Antibody variants against bacterial glycine cleavage system H protein

The site on this bacterial glycine cleavage system H protein posed a problem of mixed chemistry. A lysine lay among acidic side chains, while a nearby stretch near the C-terminus presented methionine and phenylalanine alongside glutamates and a glutamine. An antibody covering such a surface had to contend both with greasy groups and with charges that are costly to take out of water.

Target sequence: MKVLEGLKYSKEHEWVKVLEDNKVSVGITDFAQDELGDIVFVNLPAVGQEIKVGETLASLESVKSASDVYSPVSGKVVEVNEKLKNSPEIINDDPYGEGWIAVIELSDVSVLDTLMSAEEYKQFIGE

Starting antibody Fv: VH: QVQLVQSGAEVKKPGASVKVSCKAFGYDFLEYDIHWVRQAPGQGLEWVGWIKIRRDKTNYAQKFQGRVTMTRDTSISTAYMELSRLRSDDTAVYYCARDGIVILLFGIWGQGTMVTVSS VL: DIQMTQSPSSVSASVGDRVTIACRASESIYKLLNWYQQRPGKAPQLLIYAASTLHSGVPSRFSGSGSGTDFTLTINSLQPEDFATYYCQQWAGMRVTFGGGTKLEIK

Modelled complex:
Amino acid sequence: MKVLEGLKYSKEHEWVKVLEDNKVSVGITDFAQDELGDIVFVNLPAVGQEIKVGETLASLESVKSASDVYSPVSGKVVEVNEKLKNSPEIINDDPYGEGWIAVIELSDVSVLDTLMSAEEYKQFIGE
Amino acid sequence: QVQLVQSGAEVKKPGASVKVSCKAFGYDFLEYDIHWVRQAPGQGLEWVGWIKIRRDKTNYAQKFQGRVTMTRDTSISTAYMELSRLRSDDTAVYYCARDGIVILLFGIWGQGTMVTVSS
Amino acid sequence: DIQMTQSPSSVSASVGDRVTIACRASESIYKLLNWYQQRPGKAPQLLIYAASTLHSGVPSRFSGSGSGTDFTLTINSLQPEDFATYYCQQWAGMRVTFGGGTKLEIK
Repeated sequence: MKVLEGLKYSKEHEWVKVLEDNKVSVGITDFAQDELGDIVFVNLPAVGQEIKVGETLASLESVKSASDVYSPVSGKVVEVNEKLKNSPEIINDDPYGEGWIAVIELSDVSVLDTLMSAEEYKQFIGE
Repeated sequence: QVQLVQSGAEVKKPGASVKVSCKAFGYDFLEYDIHWVRQAPGQGLEWVGWIKIRRDKTNYAQKFQGRVTMTRDTSISTAYMELSRLRSDDTAVYYCARDGIVILLFGIWGQGTMVTVSS
Repeated sequence: DIQMTQSPSSVSASVGDRVTIACRASESIYKLLNWYQQRPGKAPQLLIYAASTLHSGVPSRFSGSGSGTDFTLTINSLQPEDFATYYCQQWAGMRVTFGGGTKLEIK
């Protein structure tokens, strides 16, 4: 499974990319999309929505199952990837790039220190 | 007042089964996972396994594969661990513990349930 | 499964002493290691997570260090309430494992 360097990771298989000092993008890992199979629907959060660590940020439906995406951070949703409404398979094809789900403006940047590095996440998933 | 409250002590004969409950209070039961850890008298901690509450998925320590079943009832915020074909060396205190959201850590533990297996 | 070897199995020390407890993993676990304190008759309590980060409310006399395979828990200026058993716990592999424990007795 591919694990991209420079990102932060959660035990629920979400990645976090720092865009600015207090803004991050969030998506699911290559491991997670592979476990789910072909994604056919994404229920995106609302722009302006407040979100806390561990709350459901989005929900995914695949040919195999349904799954929630849990927010690895707390803050406000400032952008969502509208392309996923019509092309949810982008998450399967490019999970770390075009497959991003939401951009969150952090309420507390220190949460980033609790997330795993790429090396830690590789060990966590047994790679 | 986040807490996990476990069922009472059990005395069982070899070959029987035991089902221990762990009721959650003060938090959203679906957002955290539950682990089970046991401790034989005078011995160390031994991880039994975990259950992901929202997804109802389990992972068991190799030693317990085939003998343990972990379940949950989200309507009453309760997790369960059932251990079958009990042996005298299953005598232990069984703890439930709540996993962290972002990283795996056990910040909240139940009070423990003593299970005694004797003839 | 990743084996955790903890040493010493027990130690006696006086109030005010500095005590160091070691934990070794059978393979690299990076910093994916936690420490717990268990007082007699009680459930374990989290002290340190991710090798070196103190859990909320833990006194600063406790510290953790290490990465890879070798980790230590240090108690500076031992207090009477620190009499307990200490466990390390890894979360790097598919399955959680604990060290065998270190019993700390206060003279």

Structures and outcomes alike were computed, with shifts in binding judged from predicted interfaces rather than measured at the bench. Residues were numbered sequentially along each chain, not by an antibody convention. Each mutant was made from the current lead, the best design up to that point, and compared with it.

1. The light-chain change p.Tyr30Val replaced a CDR-L1 tyrosine that rested against target Glu119, Glu120 and Gln123. The mutant came out ahead in the prediction and became the current lead. Valine kept those partners, while light-chain Leu32 gained contact with target Gln123 and Phe124. Farther away, heavy-chain Glu31 now lay near the like charge of target Glu55. The smaller side chain may have let CDR-L1 settle more closely against the target helix.

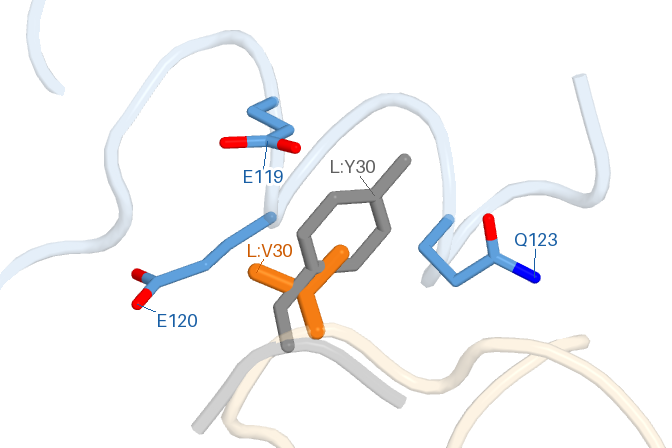
Light-chain p.Tyr30Val, with the old side chain in gray, the new one in orange, and target Glu119, Glu120 and Gln123 in blue. The close-ups each come from a single predicted structure, whose polar contacts are dashed; the text goes by what most predictions agree on, which may be fewer bonds.

2. In CDR-L3, light-chain p.Trp91Tyr altered the residue lying against target Met116 and Phe124. The prediction put this mutant far behind, and tryptophan stayed. No reliable bound arrangement emerged, so the tyrosine's contacts were unknown. The broad indole of tryptophan probably covered this hydrophobic patch in a way that a single ring could not.

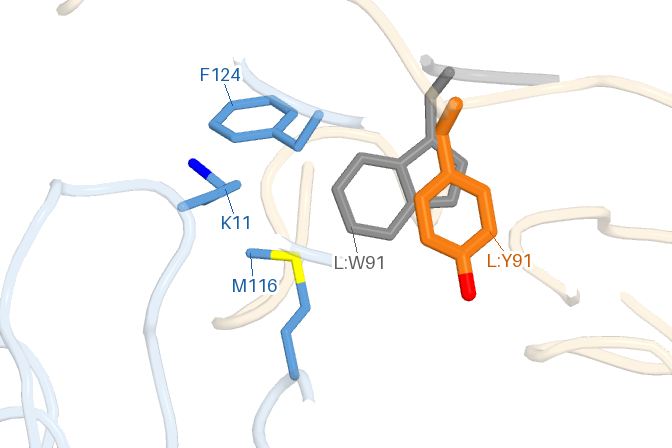
Light-chain p.Trp91Tyr, laid onto the earlier design's pose beside target Lys11, Met116 and Phe124.

3. Heavy-chain Asp99 in CDR-H3 formed a salt bridge with target Lys11, and p.Asp99Met put a neutral, flexible side chain there. This mutant came out far behind in the prediction and was dropped. The antibody could not be placed on the target with confidence. A likely reason was that the lysine had lost a well-positioned countercharge, which methionine could not supply.

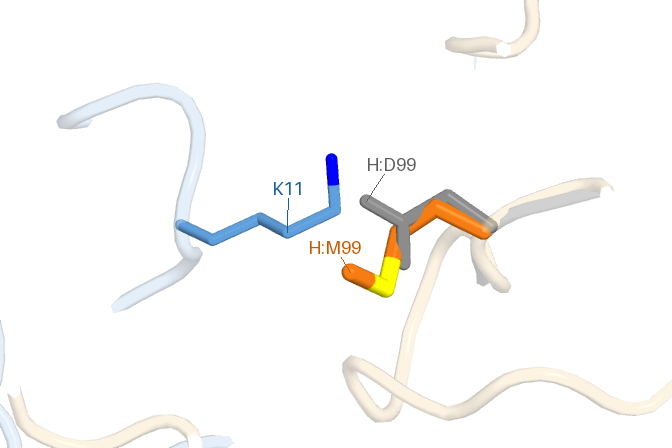
Heavy-chain p.Asp99Met, overlaid on the earlier design's pose with target Lys11.

4. The heavy-chain change p.Val102Tyr enlarged a CDR-H3 residue that nestled against target Ser10, Pro72 and Leu115 and shared a backbone hydrogen bond with target Lys11. In the prediction it fell far behind the current lead. Tyrosine preserved the backbone bond but lay against target Val53, Thr114 and Leu115, and light-chain Ser28 lost its backbone hydrogen bond to target Gln123. The ring seemed too large for the valine's niche and may have shifted the wider interface.

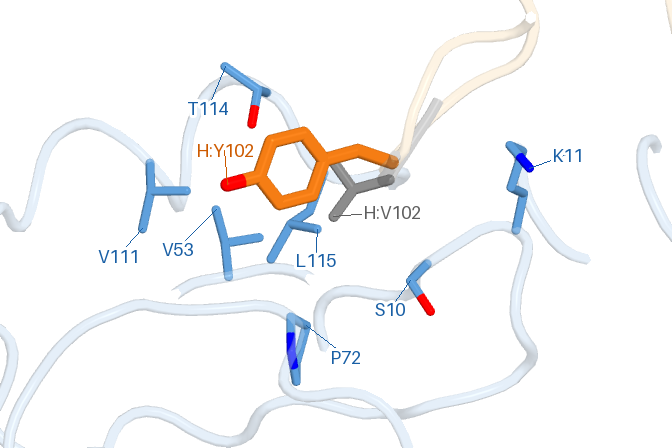
Heavy-chain p.Val102Tyr among target Ser10, Lys11, Val53, Pro72, Thr114 and Leu115.

5. At the same heavy-chain position, p.Val102Phe exchanged the valine touching target Ser10, Pro72 and Leu115 for a ring without a hydroxyl. The mutant finished far behind in the prediction, and valine was retained. There was no dependable model of the complex to inspect. Taken with the tyrosine result, this suggested that bulk, more than the hydroxyl, was the difficulty.

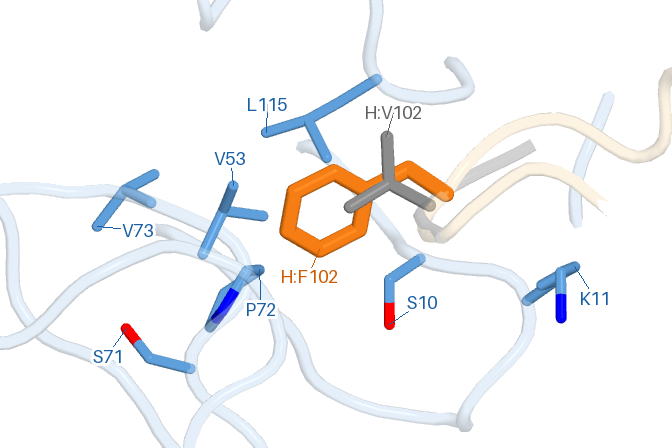
Heavy-chain p.Val102Phe, placed on the earlier design's pose near target Ser10, Lys11, Val53, Pro72 and Leu115.

6. Heavy-chain p.Glu31His changed the CDR-H1 glutamate that sat near target Glu55. It came out ahead in the prediction and was carried forward with light-chain Val30. Histidine only grazed target Gly54 and Glu55, but hydrogen bonds appeared in CDR-H2, from heavy-chain Arg54 to target Thr56 and from heavy-chain Arg55 to target Ser67. Removing the repulsion between carboxylates probably helped the heavy chain approach this acidic surface.

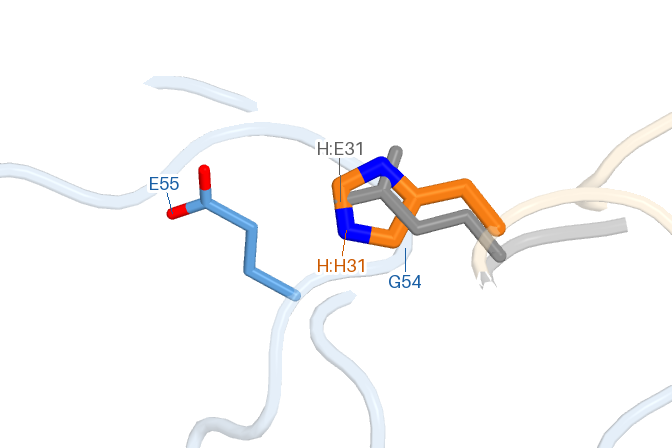
Heavy-chain p.Glu31His beside target Gly54 and Glu55.

7. Heavy-chain Leu104 in CDR-H3 made only glancing contact with target Lys11, and p.Leu104Ile moved its branch point closer to the backbone. The prediction left the mutant about level with the current lead, so leucine stayed. Isoleucine and heavy-chain Asp99 both pressed against target Lys11, while heavy-chain Gly100 lost its backbone hydrogen bond to that residue. The added packing and the lost bond may have offset each other.

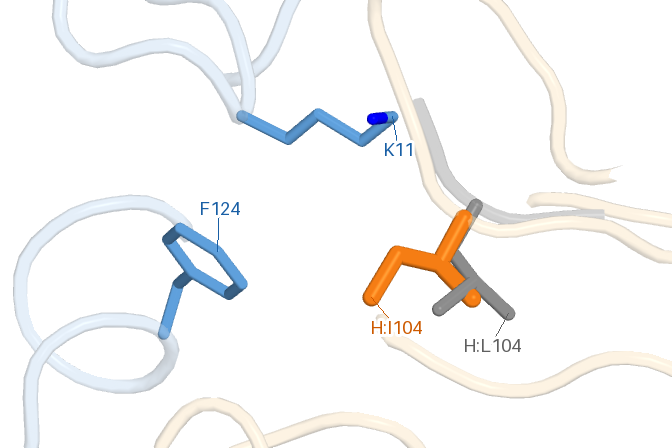
Heavy-chain p.Leu104Ile with target Lys11 and Phe124.

8. Back in CDR-H1, heavy-chain p.His31Leu replaced the histidine that skimmed target Gly54 and Glu55. This mutant moved ahead in the prediction and became the current lead. Leucine rested against target Gly54. Because glycine leaves its backbone accessible, a nonpolar side chain could plausibly lie snugly there while still avoiding the repulsion that glutamate had brought.

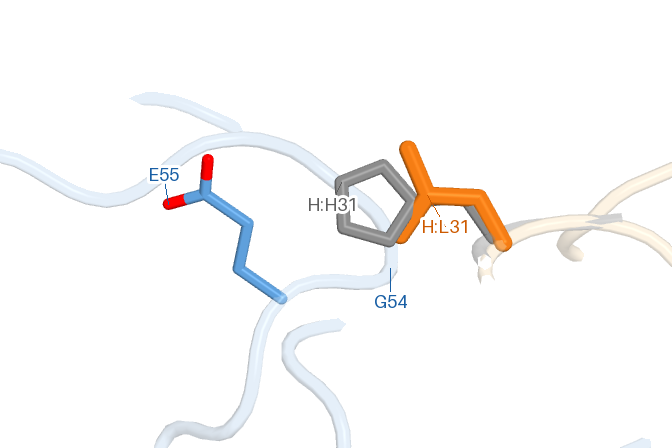
Heavy-chain p.His31Leu next to target Gly54 and Glu55.

9. The heavy-chain change p.Val102Thr swapped a methyl group for a hydroxyl on the residue seated against target Ser10, Pro72 and Leu115. Mutant and current lead came out roughly even in the prediction, and the change was not kept. Threonine retained the same packing and the backbone hydrogen bond with target Lys11. Since both side chains are small and beta-branched, shape appeared to matter more here than strict hydrophobicity.

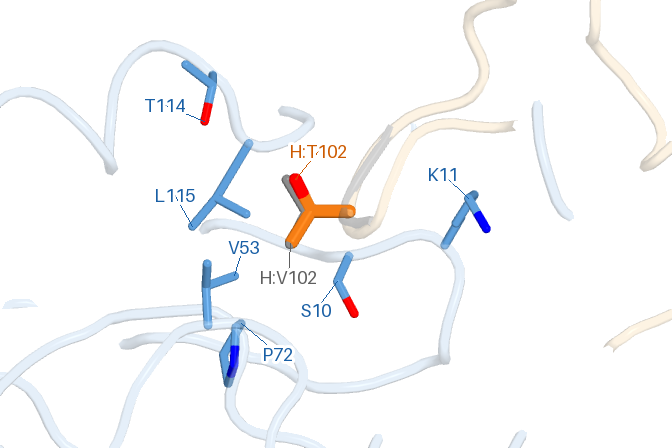
Heavy-chain p.Val102Thr with target Ser10, Lys11, Pro72 and Leu115.

10. Light-chain Leu32 in CDR-L1 contacted target Met116, Glu120, Gln123 and Phe124, and p.Leu32Asn substituted an amide of broadly similar outline. The result lay far behind in the prediction and was set aside. Its position on the target was too uncertain to assign contacts. Asparagine would presumably have had to shed water beside the methionine and phenylalanine without replacing leucine's nonpolar packing.

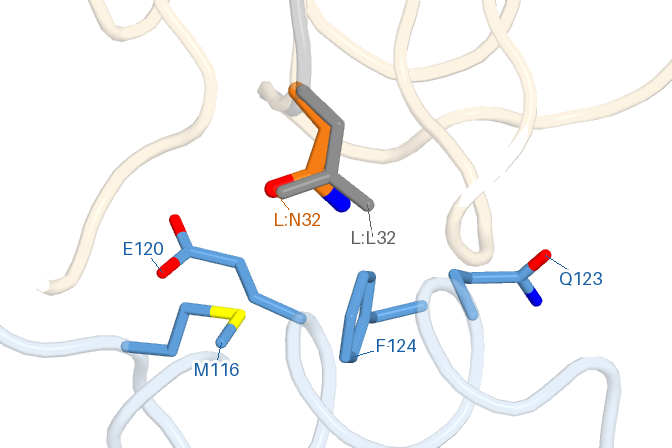
Light-chain p.Leu32Asn, laid onto the earlier design's pose with target Met116, Glu120, Gln123 and Phe124.

11. In the same loop, light-chain p.Ile29Leu altered a residue that just brushed target Gln123. The mutant came out about level in the prediction, leaving isoleucine in place. Leucine's own contact was equally faint. The backbones of light-chain Ser28 and Val30 gained hydrogen bonds to target Gln123, and light-chain Lys31 met target Glu120. The contacts did not explain why these additions brought no clear advantage.

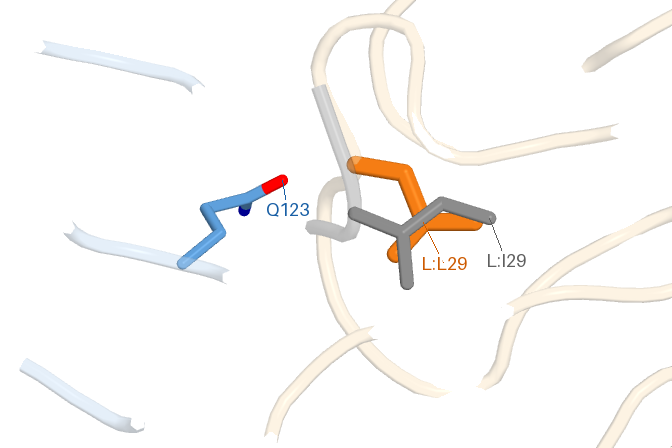
Light-chain p.Ile29Leu near target Gln123.

12. Heavy-chain p.Ile103Asn replaced a CDR-H3 isoleucine in light contact with target Lys11, Thr114 and Met116. The prediction placed it far behind the current lead. Asparagine made a hydrogen bond to the backbone of target Thr114, which may have been poor compensation for losing aliphatic cover or altering the loop's shape. The isoleucine's sparse contacts did not account for so large a drop.

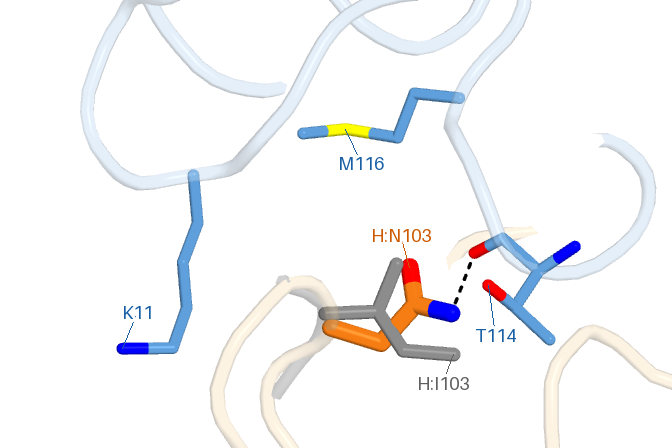
Heavy-chain p.Ile103Asn beside target Lys11, Thr114 and Met116.

13. With light-chain p.Leu32Arg, a long cation took the place of the leucine lying against target Met116, Glu120, Gln123 and Phe124. This mutant ended far behind in the prediction. Arginine still touched target Met116 and formed a salt bridge with Glu120, but no longer lay against Gln123 or Phe124. Light-chain Val30 lost its packing with target Glu119 and Gln123, and light-chain Gly93 its backbone bond to Gln123, although light-chain Ser28 and Ala92 gained backbone bonds to target Gln123 and Phe124, respectively. The new polar links apparently could not repay the disturbed packing.

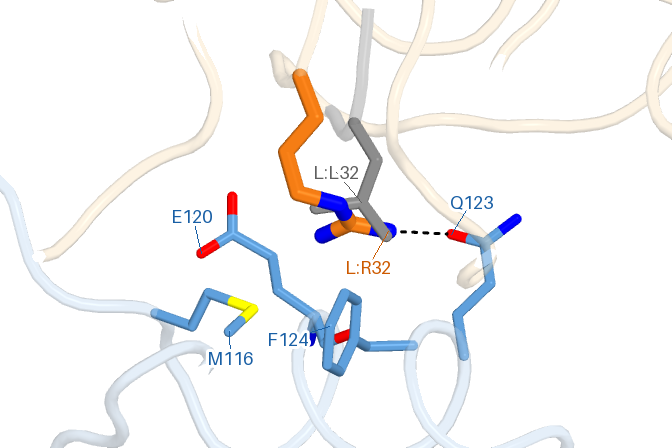
Light-chain p.Leu32Arg among target Met116, Glu120, Gln123 and Phe124.

14. The heavy-chain change p.Ile103Tyr put an aromatic ring where isoleucine grazed target Lys11, Thr114 and Met116. It came out behind in the prediction, so isoleucine remained. Tyrosine leaned on target Met116, and that nonpolar contact might explain why it cost less than asparagine had. A compact aliphatic side chain nevertheless seemed to suit the loop better than either replacement.

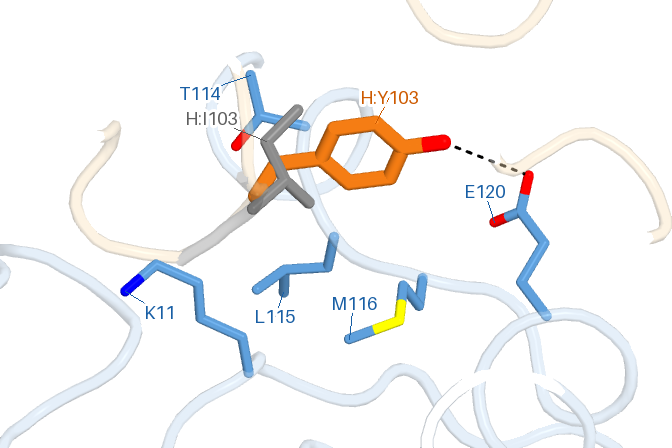
Heavy-chain p.Ile103Tyr with target Lys11, Thr114, Leu115, Met116 and Glu120.

15. Heavy-chain p.Asp99Glu lengthened the salt-bridge partner of target Lys11 by one methylene while keeping its charge. In the prediction, the mutant trailed far behind the current lead. It yielded no trustworthy bound structure. Together with the methionine result, this implied that the position needed a carboxylate at aspartate's particular reach, and that negative charge alone was insufficient.

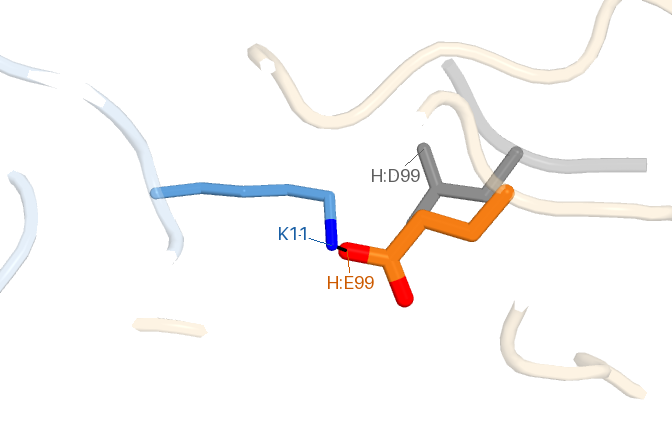
Heavy-chain p.Asp99Glu, superimposed on the earlier design's pose beside target Lys11.

16. Heavy-chain p.Val102Tyr was made again, now with heavy-chain Leu31 present and the valine still touching target Ser10, Pro72 and Leu115. It came out far behind in this prediction too. Tyrosine kept the backbone bond with target Lys11 and contacted Val53, Pro72 and Leu115, but no longer Ser10. The repeated result supported a local size limit that the CDR-H1 change had not relieved.

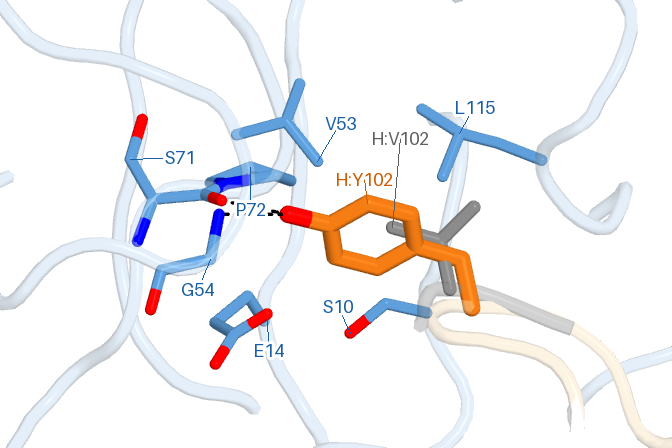
Heavy-chain p.Val102Tyr near target Ser10, Val53, Pro72 and Leu115.

17. Light-chain p.Trp91Phe put a plain phenyl ring in place of the indole spanning target Met116 and Phe124. The prediction put the mutant behind, and tryptophan was kept. Phenylalanine held on to target Phe124 but lost Met116, while heavy-chain Asp99 gained packing against target Lys11. The smaller ring probably could not span the patch. Tyrosine's larger setback may have reflected an added cost of burying its hydroxyl, though it was tested on an earlier lead.

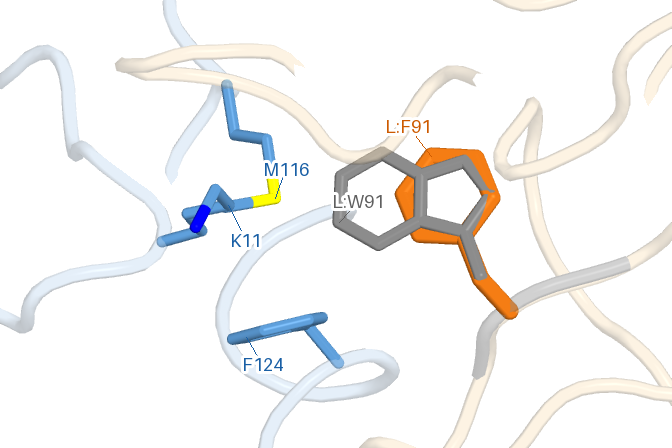
Light-chain p.Trp91Phe with target Lys11, Met116 and Phe124.

The best design overall was mutant 8, which came out far ahead of the start in the prediction. It carried light-chain p.Tyr30Val and heavy-chain p.Glu31Leu, the latter reached by way of histidine, and its interface was modelled with confidence.

Final antibody Fv: VH: QVQLVQSGAEVKKPGASVKVSCKAFGYDFLLYDIHWVRQAPGQGLEWVGWIKIRRDKTNYAQKFQGRVTMTRDTSISTAYMELSRLRSDDTAVYYCARDGIVILLFGIWGQGTMVTVSS VL: DIQMTQSPSSVSASVGDRVTIACRASESIVKLLNWYQQRPGKAPQLLIYAASTLHSGVPSRFSGSGSGTDFTLTINSLQPEDFATYYCQQWAGMRVTFGGGTKLEIK

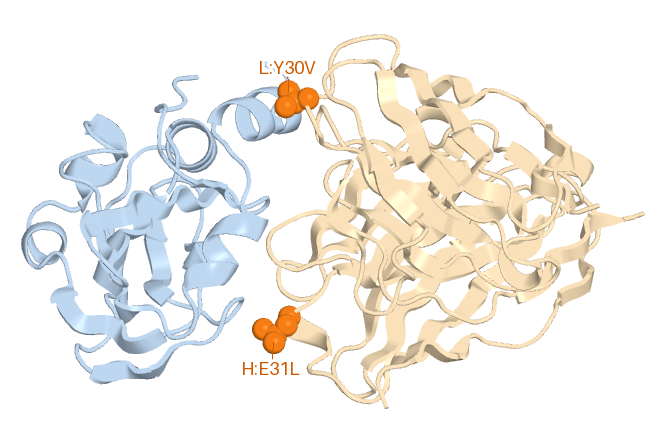
The whole final complex, with the target in pale blue, the antibody in pale orange and the side chains that differ from the start as orange spheres.

On the heavy chain, the predictions favored a CDR-H3 closely fitted around target Lys11. Asp99 supplied a short acidic partner, while Gly100 and Val102 offered backbone hydrogen bonds. Position 102 called for a small beta-branched residue, valine or threonine, against target Ser10, Pro72 and Leu115, and position 103 did best with isoleucine. At heavy-chain position 31, beside target Gly54 and Glu55, leucine was preferred to histidine, and histidine to glutamate. The final model also paired heavy-chain Asp33 with target Lys11, and heavy-chain Lys52 and Arg55 with target Glu12, although those positions were never varied.

On the light chain, the predictions favored nonpolar cover for target Met116 and the helix bearing Phe124: a broad tryptophan at 91, leucine at 32 and a compact valine at 30. Light-chain Gly93 and Met94, also unvaried, added backbone hydrogen bonds at the end of that helix. The choices to avoid, as predicted, were an acid at heavy-chain 31, a longer or neutral residue at heavy-chain 99, aromatic bulk at heavy-chain 102, an amide or phenol at heavy-chain 103, a polar or charged residue at light-chain 32, and a smaller ring at light-chain 91.